Designing a minibinder against Tateyamaria acetolactate synthase

A tryptophan on a β-strand is the landmark of the site studied here, on a target sequence drawn from Tateyamaria acetolactate synthase that may represent a single domain. Valines and phenylalanines lie nearby, with charged side chains around them. All structures were modeled, so every effect on binding is a prediction and not a measurement.

Target sequence: MLFCASPVFALDVPSGQPVTLSEVLVDEVGAELWMRFRFLAPDIARDAAAVTYADAEGDFQALCDDFALSYIASFGFSADVVVISLMDRPVAFGAADPEATQFFEAFRPSPDGCVWEEL

Starting binder, 90 residues: EIEYESEQLLVRVTEEELLIFERIDSDPGSYRLVARINIQEMSSEIKEKLEELLKEIAEILEYEKDPEIANILIRRKIREFLKEYKESLQ

The predicted pose of the binder on its target:
């Protein structure tokens, strides 16, 4: 079966919610190269209330450590910042959709994993 | 009075206080207070840095139209300010 969609929809995250990769963006932000990994996560929808930000908090770290760093290494990229974004529905990059739920967090990649840029 | 508002971050400045909130769940209005700082008690050096922070937020919002990028840049500026403020208390 040569035309099967990749089963990457089976990304494992600590919350157990379904997460699938929607797109990867590369941005030059000031002097930095940012890579933004945007994922569809329908269970974070405000009207579903199945997965809260607190429930998904560990998912950001895991997606950065286990998915994003591997993606970067595989393609020979170099990124100063990794952004992990969860969207309950497709939202065009650069846009805001007040009906969509979006959570995102930024990390600095390092040899030991992603370092979370927390407040 | 509101300098920046997004789903994940709220920054308010009044005549007396700097207030910073983070959103902690998907329920509306569920913000966690990150900082409440009395402006009148800030040193003149920290007041200058606060004015600089507010100018930087406005500049980011003017030049960066992608809300994800803007949010992350603003959070970075706030973190830098909070670090300097906390160091000034030692």
């Amino acid at each position: 079966m040569l035309f099967c969609a990749s089963p990457v929809f089976a990304l494992d995250v600590p919350s157990g919610q379904p997460v699938t990769l929607s797109e990867v963006l590369v941005d030059e932000v000031g002097a930095e190269l940012w890579m933004r990994f945007r994922f569809l996560a329908p269970d974070i929808a405000r009207d579903a209330a199945a997965v809260t930000y607190a429930d998904a908090e560990g998912d950001f770290q895991a997606l950065c450590d286990d998915f994003a760093l591997s993606y970067i290494a595989s393609f020979g990229f170099s990124a100063d910042v990794v952004v992990i974004s969860l969207m309950d529905r497709p939202v065009a990059f650069g846009a805001a959709d007040p009906e969509a739920t979006q959570f995102f967090e930024a990390f600095r990649p390092s040899p030991d994993g992603c370092v979370w840029e927390e407040l | 009075e509101i300098e920046y508002e997004s789903e994940q971050l709220l920054v308010r400045v009044t005549e007396e206080e700097l207030l910073i909130f983070e959103r902690i769940d998907s329920d509306p209005g569920s913000y966690r207070l990150v900082a409440r700082i009395n402006i009148q008690e800030m040193s003149s050096e920290i007041k200058e840095k606060l004015e600089e922070l507010l100018k930087e937020i406005a500049e980011i919002l003017e030049y960066e139209k992608d809300p994800e990028i803007a949010n992350i840049l603003i959070r970075r500026k706030i973190r830098e300010f909070l670090k300097e403020y906390k160091e000034s208390l030692q």

In the starting model, the binder's second helix lay across the target's strands. Its I69, I72 and L73 rested against target W34, while its D66 and E68 paired with target R36. Each trial mutated the working design, meaning the best binder so far, and was compared with it.

Trial 1. Changing D to N at position 66, I to A at 72 and R to S at 79 made predicted affinity much lower, and the starting design was retained. Binder D66 had paired with target R36, I72 had covered target W34, V83, F104 and A106, and R79 had lain against target E117. The variant could not be placed reliably, so the loss of charge and nonpolar bulk is only a plausible explanation.

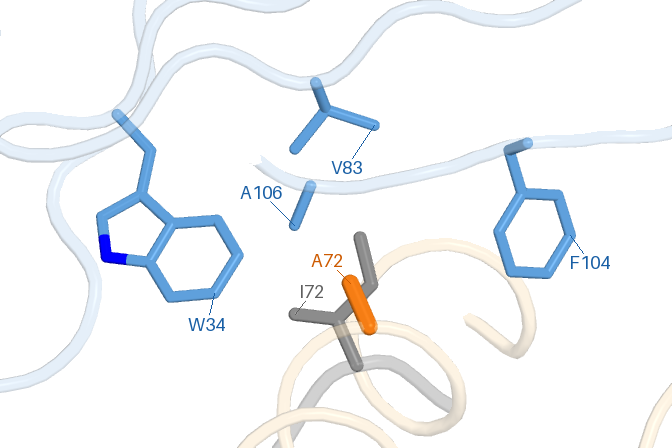
I to A at position 72 near target W34, V83, F104 and A106, with the old side chain gray, the new one orange and target residues blue. Each close-up shows one of several predicted models, with close polar atoms joined by dashes; the discussion ignores those that don't recur across predictions.

Trial 2. With I to K at position 69 and R to K at 75, computed binding went up, and both mutations entered the working design. Like the isoleucine, K69 touched target V29 and W34, but it added a salt bridge to target D27, despite approaching the positive R36. Lysine can serve both purposes because its charge sits on a hydrocarbon stem. Binder K75 kept the salt bridge to target E105, traded a backbone hydrogen bond with F104 for one with E117, and reached E118 and L119.

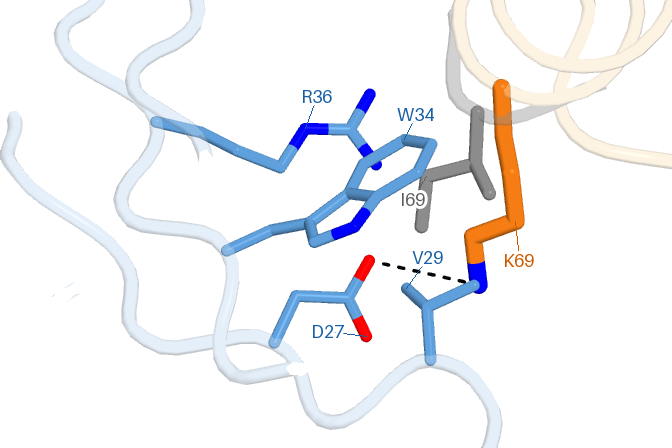
I to K at position 69 beside target D27, V29, W34 and R36.

Trial 3. Four mutations, E to F at position 7, E to K at 22, R to I at 23 and P to I at 67, gave a better predicted binder and were carried forward. Binder E22 had only leaned on target L119, whereas K22 also paired with target E105 and hydrogen-bonded to Y53 and the L119 backbone. Binder F7 spread over target Q102 and F104. Binder I67, which unlike proline has an amide hydrogen, made a backbone hydrogen bond with target G94 and touched A95 and A96. Position 23 made no lasting contact. Elsewhere, binder R32 gained a salt bridge to target E57, while K69 lost its link to target D27.

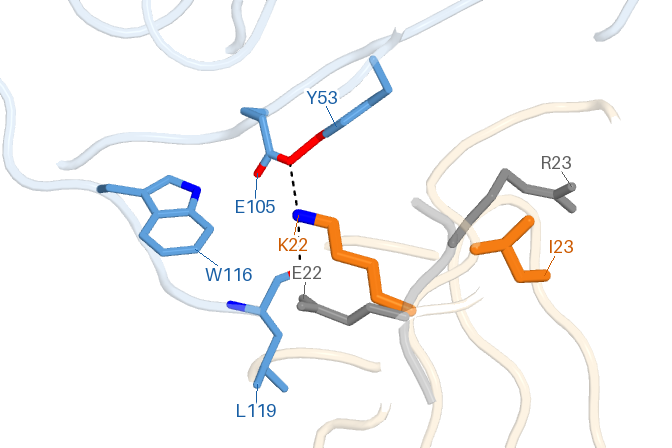
E to K at position 22 and R to I at 23, with target Y53, E105, W116 and L119.

Trial 4. The predicted effect of D to T at position 66, E to M at 68 and R to H at 79 was strongly negative. Both binder carboxylates facing target R36 were removed, and E68 had also hydrogen-bonded to target S85. Leaving R36 without these partners may have been costly, although no dependable model of the complex emerged.

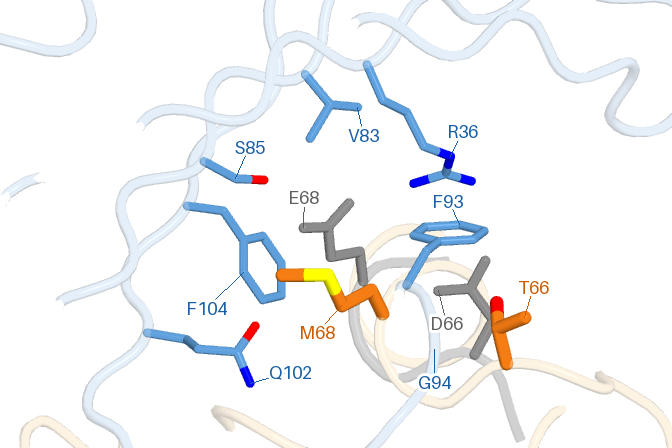
E to M at position 68 and D to T at 66, near target R36, S85, G94 and F104.

Trial 5. Substituting K to R at position 69, N to Q at 71 and R to L at 76 produced a far poorer predicted binder. Binder R76 had bridged target E32 and E117, while leucine offered only nonpolar contact with W34 and E117. Binder R69 paired with target D27 but left W34, and Q71 stayed against target F104. The uncompensated acidic residues are a likely cause, though position 76 was not tested alone.

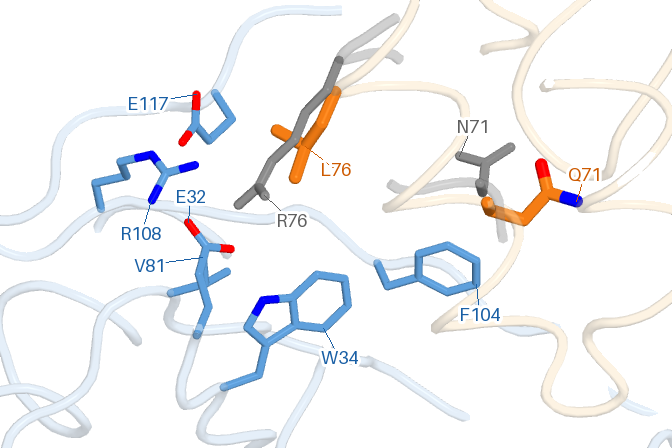
R to L at position 76 and N to Q at 71, with target E32, W34, F104 and E117.

Trial 6. Computed binding went down sharply with K to E at position 22, K to V at 65, I to V at 72 and I to F at 78. The charge reversal cost binder position 22 its bonds to target Y53, E105 and L119. The shorter V72 still reached target W34 but no longer V83 or A106. Binder F78 only grazed target L119, and V65 gave up a marginal contact with target G94.

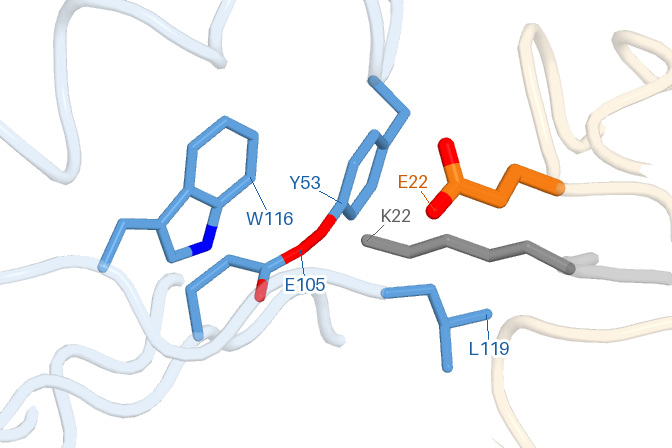
K to E at position 22 among target Y53, E105, W116 and L119.

Trial 7. Predicted affinity was lower after I to M at position 24, I to W at 72 and L to I at 73. Binder W72 kept target W34 and A106 but exchanged V83 for V81 and R108, while binder I73 and K69 both lost W34. Binder M24 gained contacts with target Y53, A54 and E57, apparently too little to offset the rearrangement around the target's tryptophan.

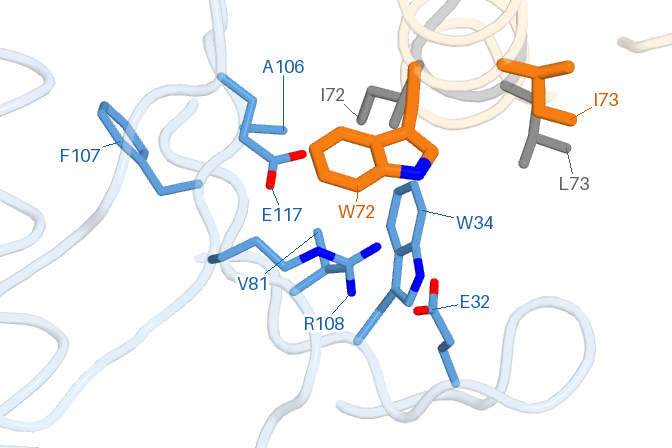
I to W at position 72 and L to I at 73, near target W34, V81, A106 and R108.

Trial 8. Mutating S to W at position 26 and K to S at 75 left computed binding essentially unchanged, and neither was adopted. Binder W26 only brushed target R46, which the serine had contacted. Binder S75 still touched target L119 but lost the hydrogen bond to its backbone and the salt bridge to E105. That bridge may be dispensable, or contacts gained elsewhere, such as binder K69 with target D27, may have compensated.

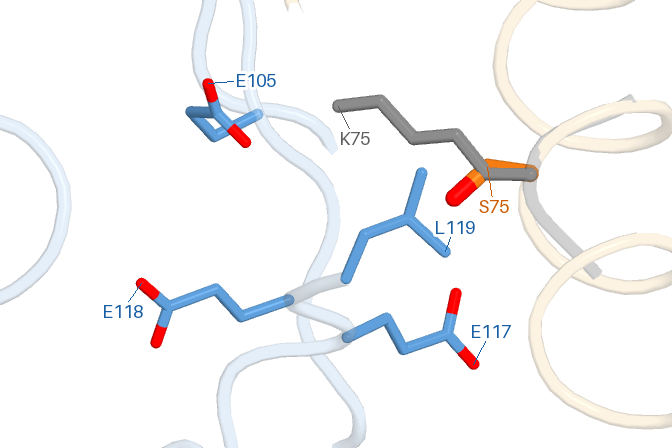
K to S at position 75 beside target E105, E117, E118 and L119.

Trial 9. Introducing K to Y at position 22, I to Y at 67 and R to Y at 76 had a large negative predicted effect. Binder Y22 retained only contact with target L119, and Y67 lost the backbone hydrogen bond to target G94. Binder Y76 skimmed its surroundings without replacing the salt bridges to target E32 and E117. Aromatic bulk seemed a poor substitute for positive charge beside these acidic groups.

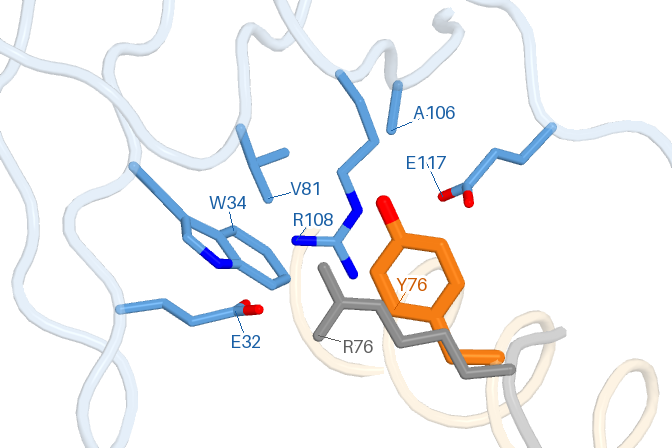
R to Y at position 76 among target E32, W34, R108 and E117.

Trial 10. The variant with K to E at position 22, I to L at 24, E to R at 68 and K to L at 69 was a much poorer predicted binder. Its placement on the target was too uncertain to yield contacts. In the working design, binder K22 paired with target E105 and binder E68 with target R36, so both reversals would be expected to turn attraction into repulsion.

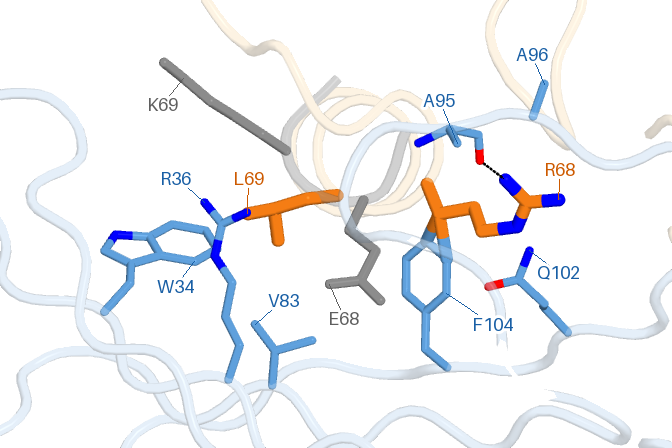
E to R at position 68 and K to L at 69, near target W34, R36 and F104.

Trial 11. Q to S at position 8 and R to H at 32 together sent computed binding far down. Binder Q8 had lain against target F104 and hydrogen-bonded to its backbone, but the shorter serine touched target Y53 instead. Binder H32 lost the salt bridge to target E57. Binder K22 turned toward target E57 and E118, abandoning Y53 and E105, which suggests that these neighboring interactions depended on one another.

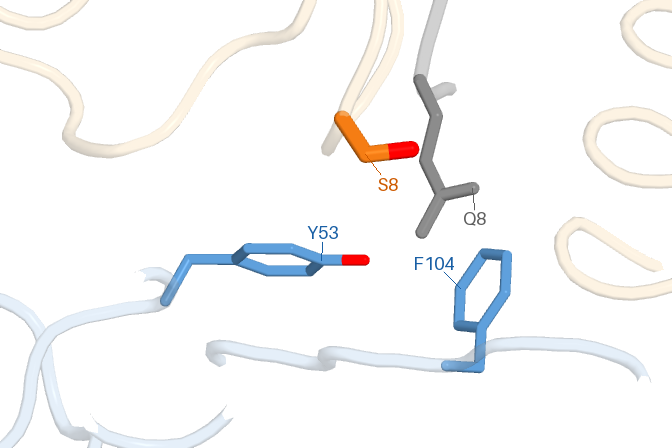
Q to S at position 8 with target Y53 and F104.

Trial 12. The predicted effect was negative for Q to H at position 8, K to Y at 22, V to T at 34 and L to F at 73. Binder H8 left target F104 to hydrogen-bond with Y53 and E105. Binder Y22 lay against target Y53 and L119 without the lysine's polar bonds. Added contacts, from binder T34 to target L119 and binder F73 to target V29, apparently did not make up the difference.

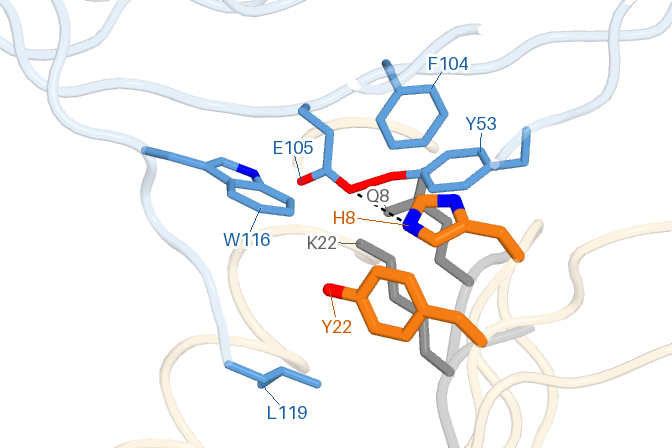
K to Y at position 22 and Q to H at 8, with target Y53, F104, E105 and L119.

Trial 13. With R to Q at position 32 and I to T at 72, predicted affinity was far lower. Binder Q32 could not keep the salt bridge to target E57, and binder K22 again moved toward that glutamate, losing hydrogen bonds to target Y53 and L119. Binder T72 kept target W34 and A106 but lost V83, and brought a hydroxyl onto a nonpolar surface. Either mutation could account for the decline.

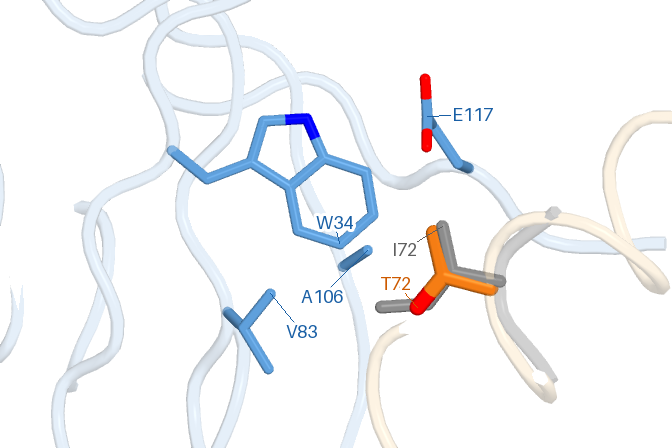
I to T at position 72 near target W34, V83 and A106.

Trial 14. Changing L to H at position 9, D to G at 25 and N to D at 71 made predicted affinity higher, and this variant became the working design. Binder L9 had made no persistent contact, whereas H9 rested against target L119 and hydrogen-bonded to its backbone. Binder G25 came lightly against target F103, and D71 lay on target F104 as the asparagine had. The new hold on the target's last residue is a plausible, though unisolated, source of the gain.

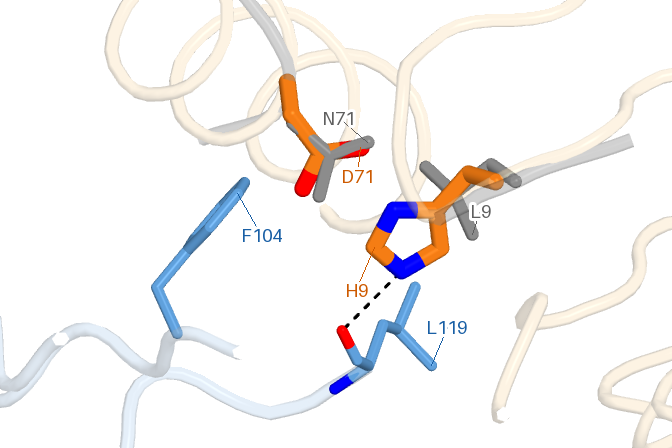
N to D at position 71 and L to H at 9, with target F104 and L119.

Trial 15. D to E at position 66, E to Q at 68 and I to F at 78 yielded a poorer predicted binder. Binder E66 still paired with target R36, and F78 still touched target L119. Binder Q68 preserved the hydrogen bond to target S85 and the contact with F104 but lost the salt bridge to R36, suggesting that the charge mattered as well as the shape.

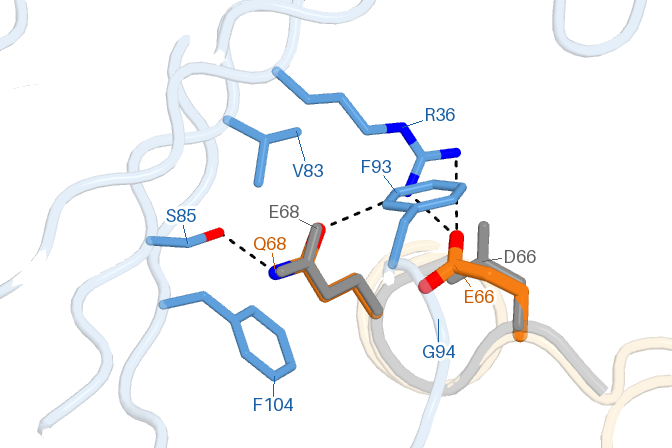
E to Q at position 68 and D to E at 66, near target R36, S85, F93 and F104.

Trial 16. Computed binding went down steeply upon mutating F to Y at position 7, R to I at 32, E to T at 68 and K to R at 69. No trustworthy arrangement of the complex was obtained. The removal of binder R32 and E68, the partners of target E57 and R36, probably contributed.

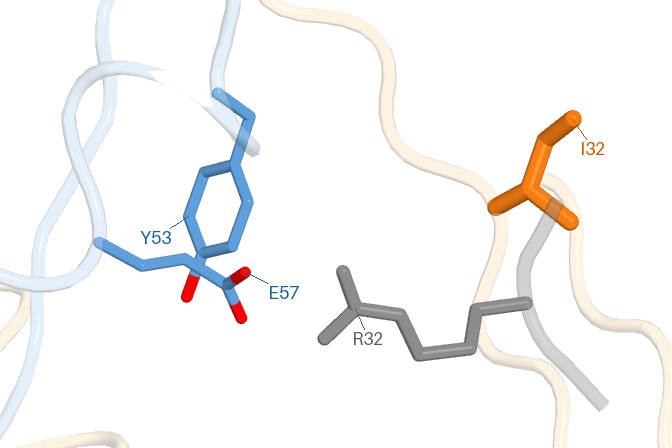
R to I at position 32 near target Y53 and E57, with the variant laid onto the earlier design's pose.

Trial 17. Predicted affinity was much lower with F to M at position 7, D to E at 66, E to D at 68 and D to N at 71. Binder E66 and D68 both paired with target R36, but E66 left target G94 and the shorter D68 no longer bonded to S85. Binder M7 lost target A96, while N71 remained on target F104. Side-chain reach may have mattered, but these modest changes do not fully explain so large a drop.

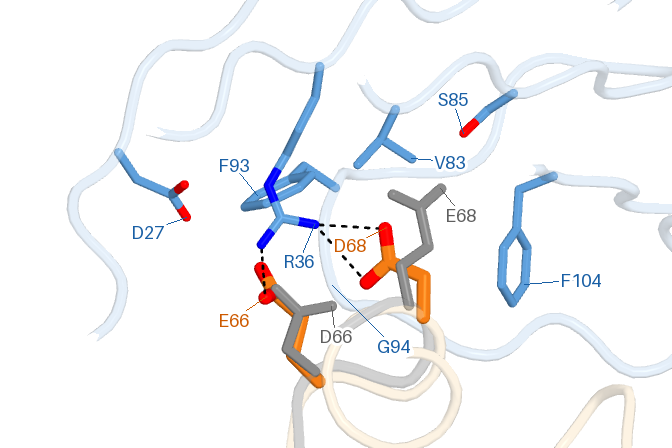
D to E at position 66 and E to D at 68, with target R36, S85, G94 and F104.

The best design was that of trial 14, which also carried the mutations from trials 2 and 3. It was a far better predicted binder than the starting design, and its interface was modeled with confidence.

Final binder: EIEYESFQHLVRVTEEELLIFKIIGSDPGSYRLVARINIQEMSSEIKEKLEELLKEIAEILEYEKDIEKADILIKRKIREFLKEYKESLQ

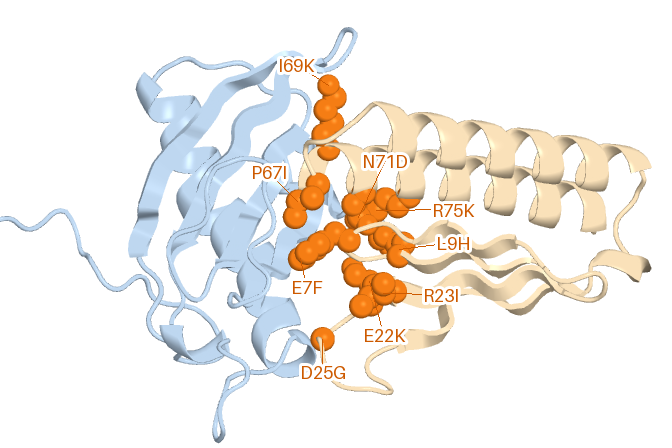
The final complex, with the target pale blue, the binder pale orange and side chains that differ from the start shown as orange spheres.

Because mutations were always tested in groups, the preferences of individual positions remain inferences. At the center, the predictions favored a medium-sized nonpolar side chain, binder I72, over target W34, V83, F104 and A106, supported by binder L73 and the stem of K69. Around it they favored complementary charges of suitable length: binder D66 and E68 facing target R36, with E68 also reaching S85; binder R76 between target E32 and E117; binder K22 at target E105 and Y53; and binder R32 at target E57.

At the edges, the favored design placed binder F7 and Q8 against target F104, and I67 along the target loop from G94 to A96. Binder H9, K22, K75, I78 and R79 gathered around target L119, with position 75 appearing the most tolerant. The predictions argued against smaller, polar or much bulkier residues at binder position 72, against neutralizing or reversing the charges at 22, 32, 68 and 76, and against trading those paired charges for extra hydrophobic contact.